# Shaping a minibinder for a putative endonuclease

The target is a putative restriction endonuclease domain-containing protein from Epulopiscium sp. Nele67-Bin004: MEAYKTELIDGKELMLASPTTTHGAIVGTLHSIINLNLGKGCTVFTDCVDVVCDEKNIFVPDITVVKNKDIHNEKVVGTPKLVIEVWSLGNKQAERQKKKQLYAIKGIPQFIEIDYLRREVVSNSLVDGGYQTTKKVEVYPIYEYENANMVDEIDHVIFVDCVGIEVDMLDVFSGEILKYVPR

The starting binder has 69 residues: MESDFDEAELLFLRLSDDYSNLLDWVEENGPDAMSPRQAAAAAFYQDFFDRYGGRIHRLQARRRRLAAQ

Predicted starting complex, target first:
């Protein structure tokens, strides 16, 4: 058993940083929402699960949804249906770009990026071997002002393709799961 | 010069821009490269935006709208 968990990025080992409480809460809430709505024969994983992109690139996404048949020798070897990354200060831009490229090459049809410091969520869909942004939301609480002229973003919704549901990212940032219980 | 924003609003927008620039820098260089001054600034900005993020977001939207006119 390893003393710590690493990723391989272009053949170099990178230690996983310990998550912040904010990171953990977002991942846990998303995992719960997805798991409550997941179809038979699929599993949703949180951290510490290897996704094998190639021999030099083995990543550990914050959330991975995959068909059970695509898991081999305790690793995700086949192509996930969804990967979600929750970015922090420890994730350099070069790392983010490399992962995005390799997830597209792997053929992952949806890639969701959450930057909780910027309170920004981006959904990317695979089109012709690359990702195109299909939705970008900023996740700030609705702020009640007396000024009726205020223009505000009212749409925090990201569609999660593999479970076929709309997820309000404000619920994710606040830990709300009860809205997402089926039936 | 003439401005569509009062002094407090301009300060909020400037702090928002400064935070974004710091985050961009850290994403390029890594958090281990931050000076103690930069680390203190990051903590200050995070606390500030936790408190005022909704207001800042609306100011940014207003600025974008005015720039499009």
């Amino acid at each position: 058993m390893e003393a710590y968990k690493t990723e391989l990025i272009d053949g170099k080992e990178l230690m996983l940083a310990s998550p912040t409480t904010t990171h953990g809460a977002i991942v846990g809430t998303l995992h719960s929402i997805i798991n409550l709505n997941l179809g038979k024969g699929c599993t949703v994983f949180t951290d510490c699960v290897d996704v094998v992109c190639d021999e030099k690139n083995i990543f550990v996404p914050d959330i991975t949804v995959v068909k059970n048949k695509d898991i081999h020798n305790e690793k995700v070897v086949g192509t996930p249906k969804l990967v979600i990354e929750v970015w922090s200060l420890g994730n350099k831009q070069a790392e983010r770009q490399k992962k995005k490229q390799l997830y597209a090459i792997k053929g992952i049809p949806q890639f969701i990026e959450i930057d909780y410091l910027r309170r920004e969520v981006v959904s990317n869909s695979l089109v012709d071997g690359g990702y195109q942004t299909t939705k970008k939301v900023e996740v700030y609480p609705i702020y009640e002002y007396e000024n009726a002229n205020m223009v505000d973003e009212i749409d925090h919704v990201i569609f999660v393709d593999c479970v076929g549901i709309e997820v309000d990212m404000l619920d994710v940032f606040s830990g709300e799961i009860l809205k997402y219980v089926p039936r | 010069m003439e401005s569509d924003f009062d002094e407090a609003e301009l300060l909020f927008l400037r702090l928002s821009d400064d935070y974004s620039n710091l985050l961009d820098w850290v994403e390029e260089n890594g958090p281990d490269a931050m000076s103690p001054r930069q680390a203190a600034a990051a903590a200050f900005y995070q606390d500030f935006f936790d408190r005022y993020g909704g207001r800042i977001h609306r100011l940014q939207a207003r600025r974008r709208r005015l720039a499009a006119q």

The binder's first helix and the following loop meet target Leu89, Arg96 and Arg118, while its second helix reaches target Glu138, Tyr140 and Met150. All structures and binding effects here are computed, and confirming them would take experiments. Each mutant is built from and compared with the incumbent, the best design so far.

## Charged positions on both helices

Problem: What happens with tyrosine in place of binder Glu27 and arginine in place of Ala61?

Solution: The mutant ranks higher and becomes the incumbent. Glu27 forms salt bridges with target Arg96 and Arg118 but sits near the like-charged target Asp115. Tyrosine instead hydrogen-bonds to that aspartate and rests against target Leu89 and Arg96, while Arg61 adds a salt bridge to target Glu153. Either substitution could explain the gain.

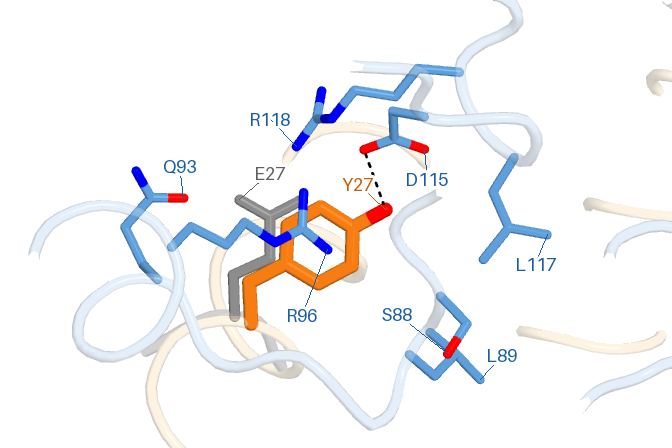
Tyrosine (orange) in place of Glu27 (gray), with target residues including Leu89, Arg96 and Asp115 in blue. Here and below, any dashes link polar atoms that lie close in one sampled model; the text counts only contacts that most of the models share.

Problem: How does the binder fare with phenylalanine in place of Asp24 and lysine in place of Arg61?

Solution: It is a far poorer predicted binder, with no reliable placement on the target. Phenylalanine cannot keep Asp24's salt bridge to target Arg118, a plausible cause, though lysine's shorter reach toward target Glu153 may also matter.

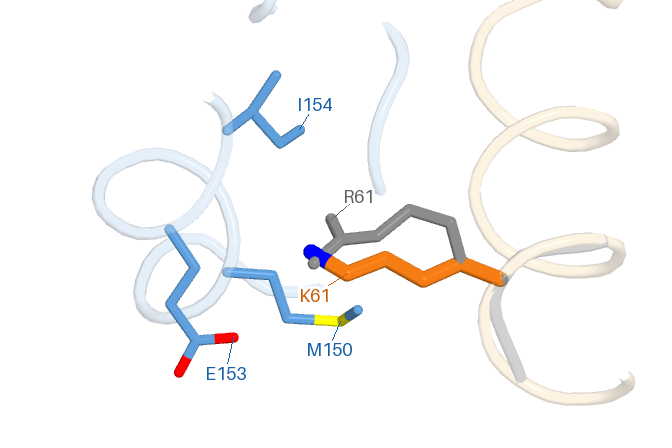
Lysine in place of Arg61, overlaid on the earlier pose near target Glu153.

Problem: What about histidine in place of Arg61 alone?

Solution: The substitution is predicted to be neutral, so arginine stays. Histidine lies against target Glu153 without the salt bridge, suggesting that this charge pair is dispensable.

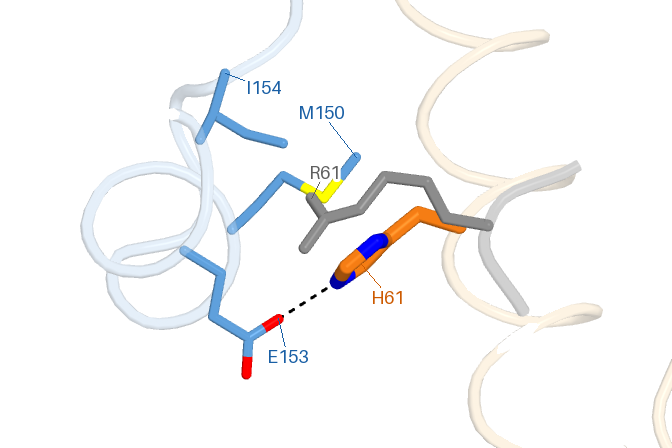
Histidine in place of Arg61, near target Met150, Glu153 and Ile154.

Problem: What does histidine in place of Arg58 do, a turn away on the second helix?

Solution: It is predicted to boost binding and is kept. The position gives up a salt bridge to target Glu146, stays against target Tyr145 and gains target Met150. A compact ring may suit these largely nonpolar neighbors better.

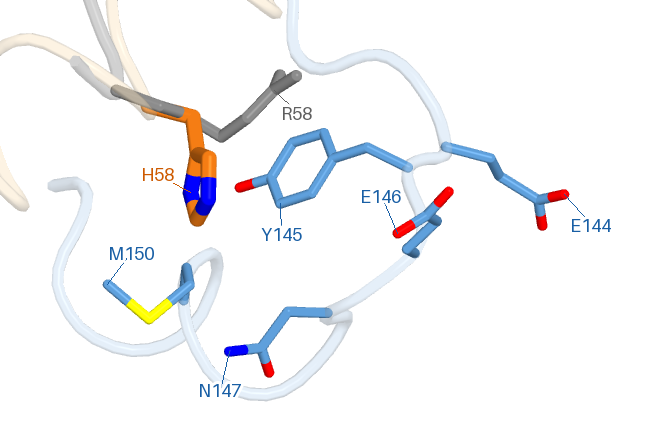
Histidine in place of Arg58, near target Tyr145, Glu146 and Met150.

Problem: What follows from glutamine in place of Asp24 and valine in place of Gly53?

Solution: The mutant ranks far lower, and its docking is uncertain. Glutamine lacks the charge that pairs with target Arg118, and valine adds bulk where glycine grazes target Tyr140. Either could be responsible.

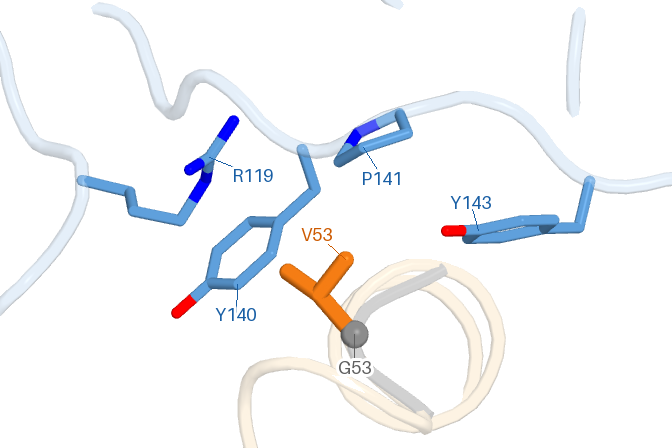
Valine in place of Gly53, overlaid on the earlier pose near target Tyr140 and Tyr143.

Problem: How does the second helix take leucine in place of Phe49 and isoleucine in place of Arg64?

Solution: The predicted effect is negative. Leucine only skims target Tyr140, where phenylalanine sits snugly, and isoleucine forfeits the salt bridge to target Glu138. Elsewhere, binder Arg65 loses its pairing with target Glu153.

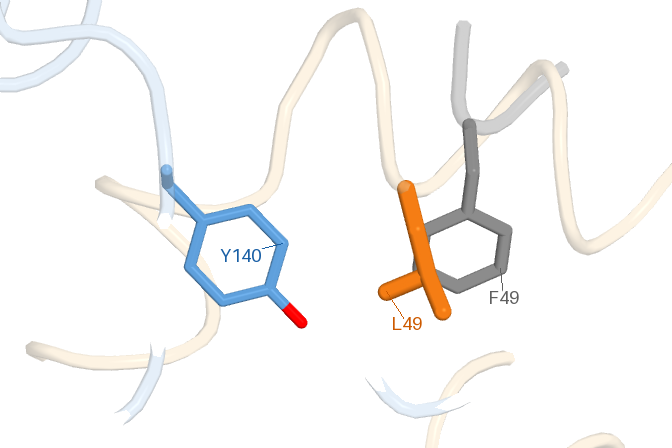
Leucine in place of Phe49, beside target Tyr140.

## Around the first helix and its loop

Problem: What comes of methionine in place of Tyr27 and tryptophan in place of Glu28?

Solution: The pair is predicted to be strongly deleterious, and no dependable complex emerges. Methionine lacks the ring and hydroxyl that engage target Leu89, Arg96 and Asp115. Glu28 only brushes target Lys92, but a bulky replacement could also contribute.

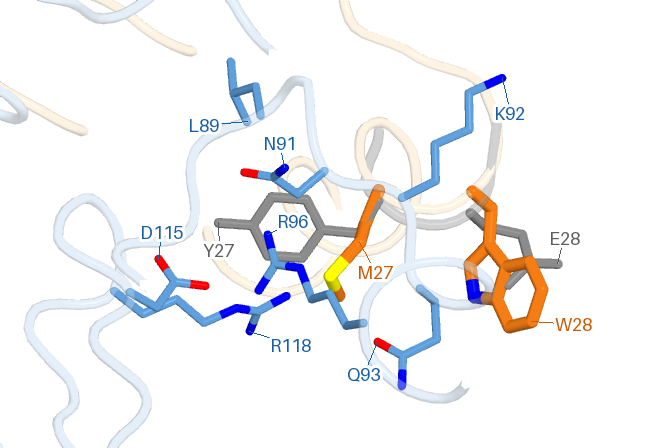
Methionine in place of Tyr27 and tryptophan in place of Glu28, near target Lys92, Arg96 and Asp115.

Problem: What is the effect of alanine in place of the loop's Gly30?

Solution: It is predicted to diminish binding sharply, leaving the binder's position unresolved. Glycine's faint contact with target Lys92 does not explain this. The loop may need a backbone shape that glycine adopts most easily.

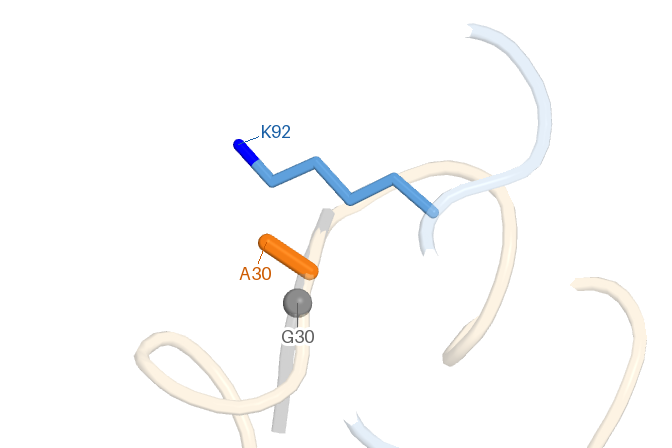
Alanine in place of Gly30, near target Lys92.

Problem: How about tyrosine in place of both Leu23 and Asp24?

Solution: This mutant ranks far lower and cannot be placed with confidence. Leu23 nestles against target Leu117 and Arg118, and Asp24 pairs with that same arginine. The rings remove the charge and may crowd the patch.

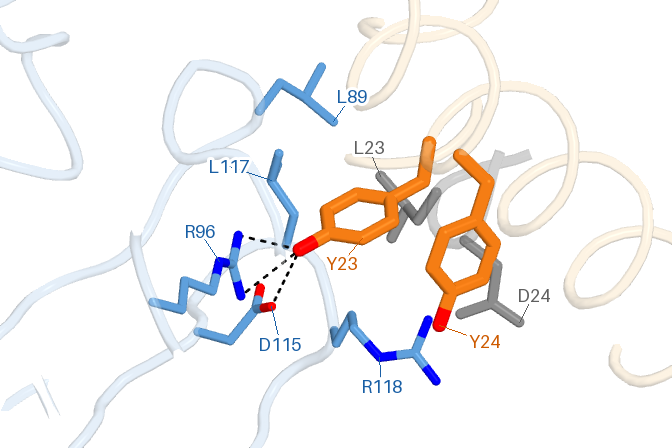
Tyrosines in place of Leu23 and Asp24, near target Leu117 and Arg118.

Problem: What happens with alanine in place of Glu28, glutamate in place of Gly30 and leucine in place of Pro31?

Solution: The predicted effect is strongly negative, with no trustworthy binding arrangement. Pro31 ordinarily rests on target Leu89 and Gly90, and replacing it along with binder Gly30 may reshape the loop.

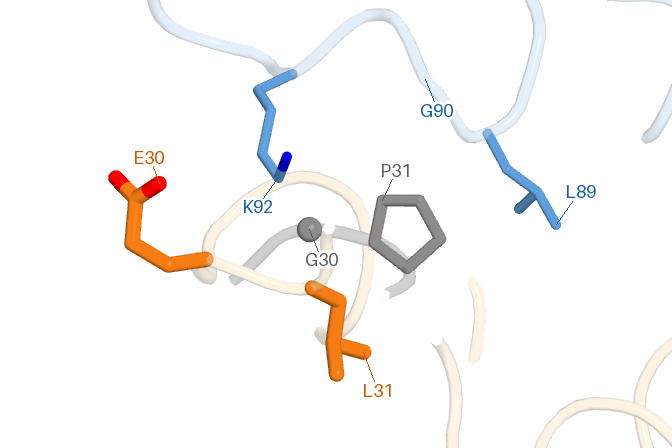
Leucine in place of Pro31 and glutamate in place of Gly30, near target Leu89, Gly90 and Lys92.

Problem: And valine in place of both Gly30 and Gly53?

Solution: The result is a much poorer predicted binder of uncertain orientation. The glycines lightly touch target Lys92 and Tyr140, respectively, so backbone strain or crowding seems likelier than lost contacts.

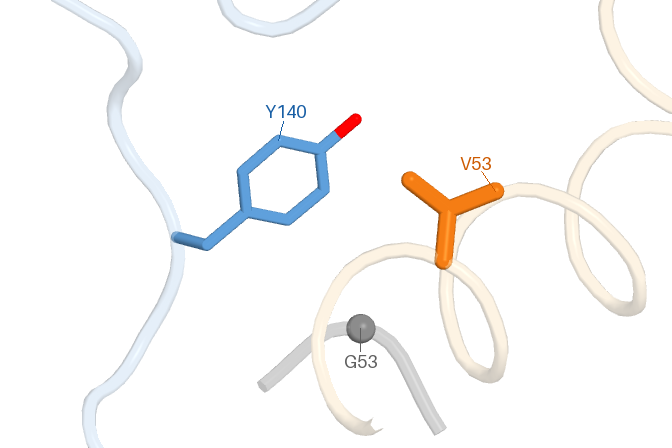
Valine in place of Gly53, overlaid on the earlier pose beside target Tyr140.

## The rim and center of the interface

Problem: What results from histidine in place of Asn29, glutamate in place of Arg51 and histidine in place of Tyr52?

Solution: The set is predicted to be beneficial and is carried forward. Direct contacts do not explain why: position 29 still grazes target Lys92, and the others make no lasting contact. The effect may be indirect, as binder His58 gains a hydrogen bond to target Glu146 and binder Arg61 switches from target Glu153 to Glu146.

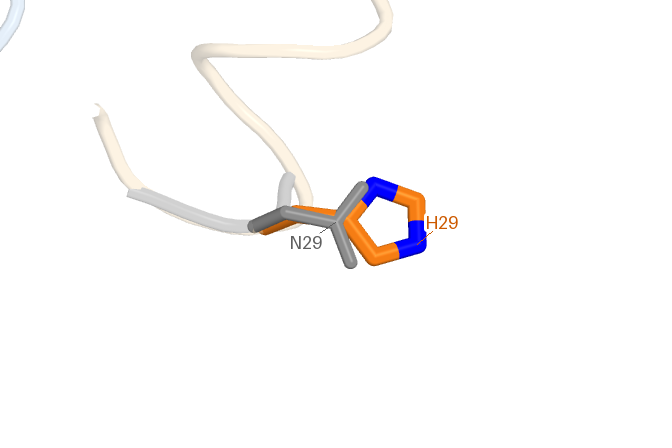
Histidine in place of Asn29, with no target residue close enough to draw.

Problem: How do glutamate in place of Asp24 and phenylalanine in place of Tyr27 fare?

Solution: They are predicted to diminish binding greatly, and the complex becomes uncertain. Glutamate keeps the charge facing target Arg118 but is longer, while phenylalanine lacks the hydroxyl that bonds to target Asp115. Precise polar geometry may matter at either site.

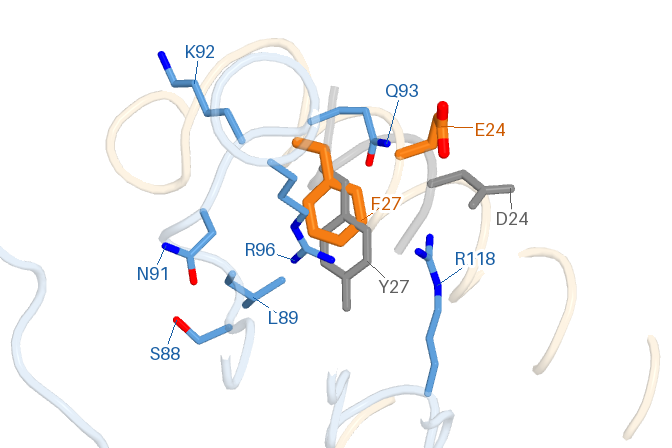
Phenylalanine in place of Tyr27 and glutamate in place of Asp24, near target Leu89, Arg96 and Arg118.

Problem: What about tyrosine in place of His29 and alanine in place of Met34?

Solution: The mutant ranks far lower. Position 29 still skims target Lys92, while alanine drops the loop methionine's light touch on target Leu89. Distant shifts may matter more: despite some new contacts, binder Phe49 leaves target Tyr140 and binder His58 leaves target Glu146.

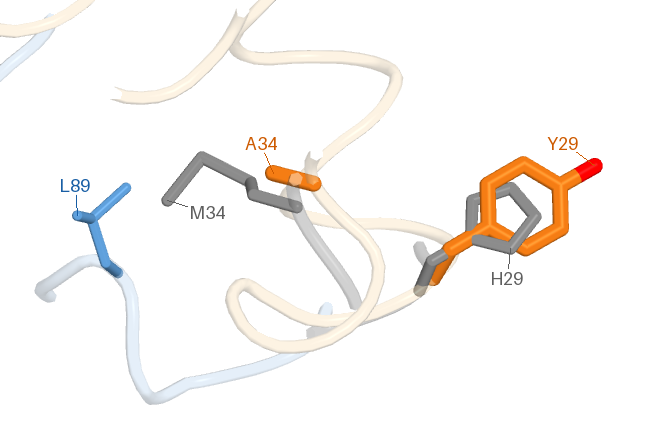
Tyrosine in place of His29 and alanine in place of Met34, with target Leu89.

Problem: What do valine in place of Glu28 and alanine in place of Gly30 do together?

Solution: They are predicted to be highly deleterious. Valine gains contact with target Gln93, but binder Val26 and Pro31 both lose their hold on target Leu89, consistent with a loop that depends on glycine.

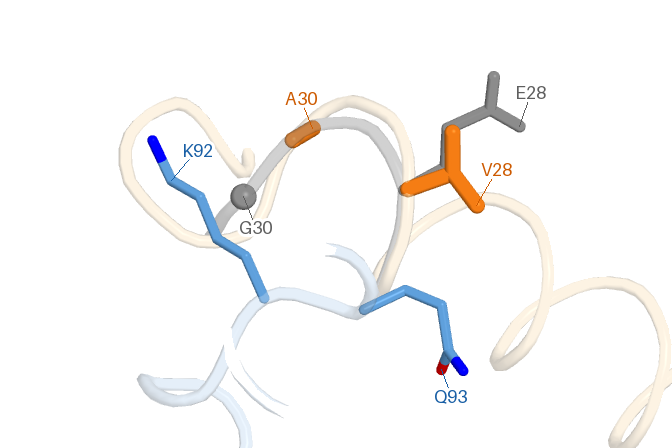
Valine in place of Glu28 and alanine in place of Gly30, near target Lys92 and Gln93.

Problem: What follows from leucine in place of Ala42 and arginine in place of Phe48, both on the second helix?

Solution: The mutant is a better predicted binder, and both substitutions stay. Neither original residue contacts the target steadily, nor does Arg48, but leucine reaches target Leu89. Binder Tyr19 also gains a hydrogen bond to the backbone of target Leu117, as binder Gln46 loses contact there. The added hydrophobic packing is a plausible cause, though it is not tested alone.

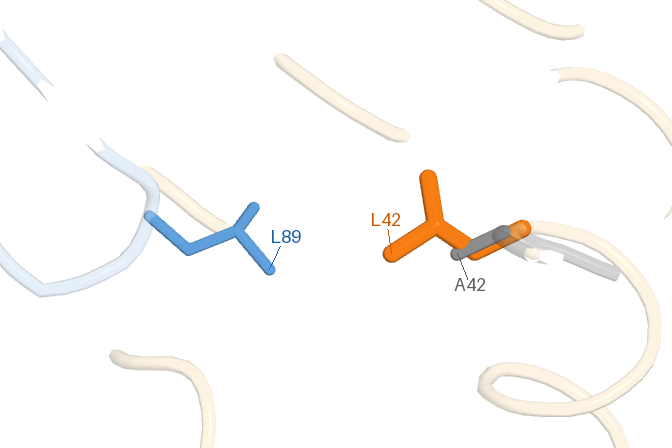
Leucine in place of Ala42, beside target Leu89.

## The whole interface

That mutant is the best design overall and ranks far higher than the start: MESDFDEAELLFLRLSDDYSNLLDWVYEHGPDAMSPRQAAALAFYQDRFDEHGGRIHHLQRRRRRLAAQ

It carries Tyr27, His29, Leu42, Arg48, Glu51, His52, His58 and Arg61, and its interface is predicted with confidence.

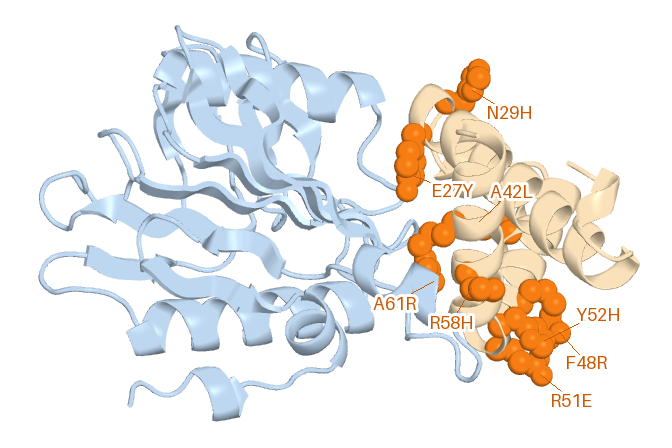
The final complex, with the target pale blue, the binder pale orange and side chains that differ from the start as orange spheres.

The predictions favor surrounding target Leu89 with nonpolar surface from binder Val26, Tyr27, Pro31 and Leu42, with the tyrosine also bonding to target Asp115. Nearby, they favor binder Leu23 and Asp24 against target Arg118.

On the second helix, the favored design sets aromatic Phe49 and His57 against target Tyr140, and a compact His58 against target Met150. Binder Arg61, Arg64 and Arg65 meet target Glu146, Glu138 and Glu153, although histidine appears tolerable at position 61.

The clearest thing to avoid is replacing binder Gly30. Mutants that replace Leu23, Asp24, Tyr27, Pro31 or Gly53 also rank far lower, though always alongside other substitutions, so those warnings are less certain.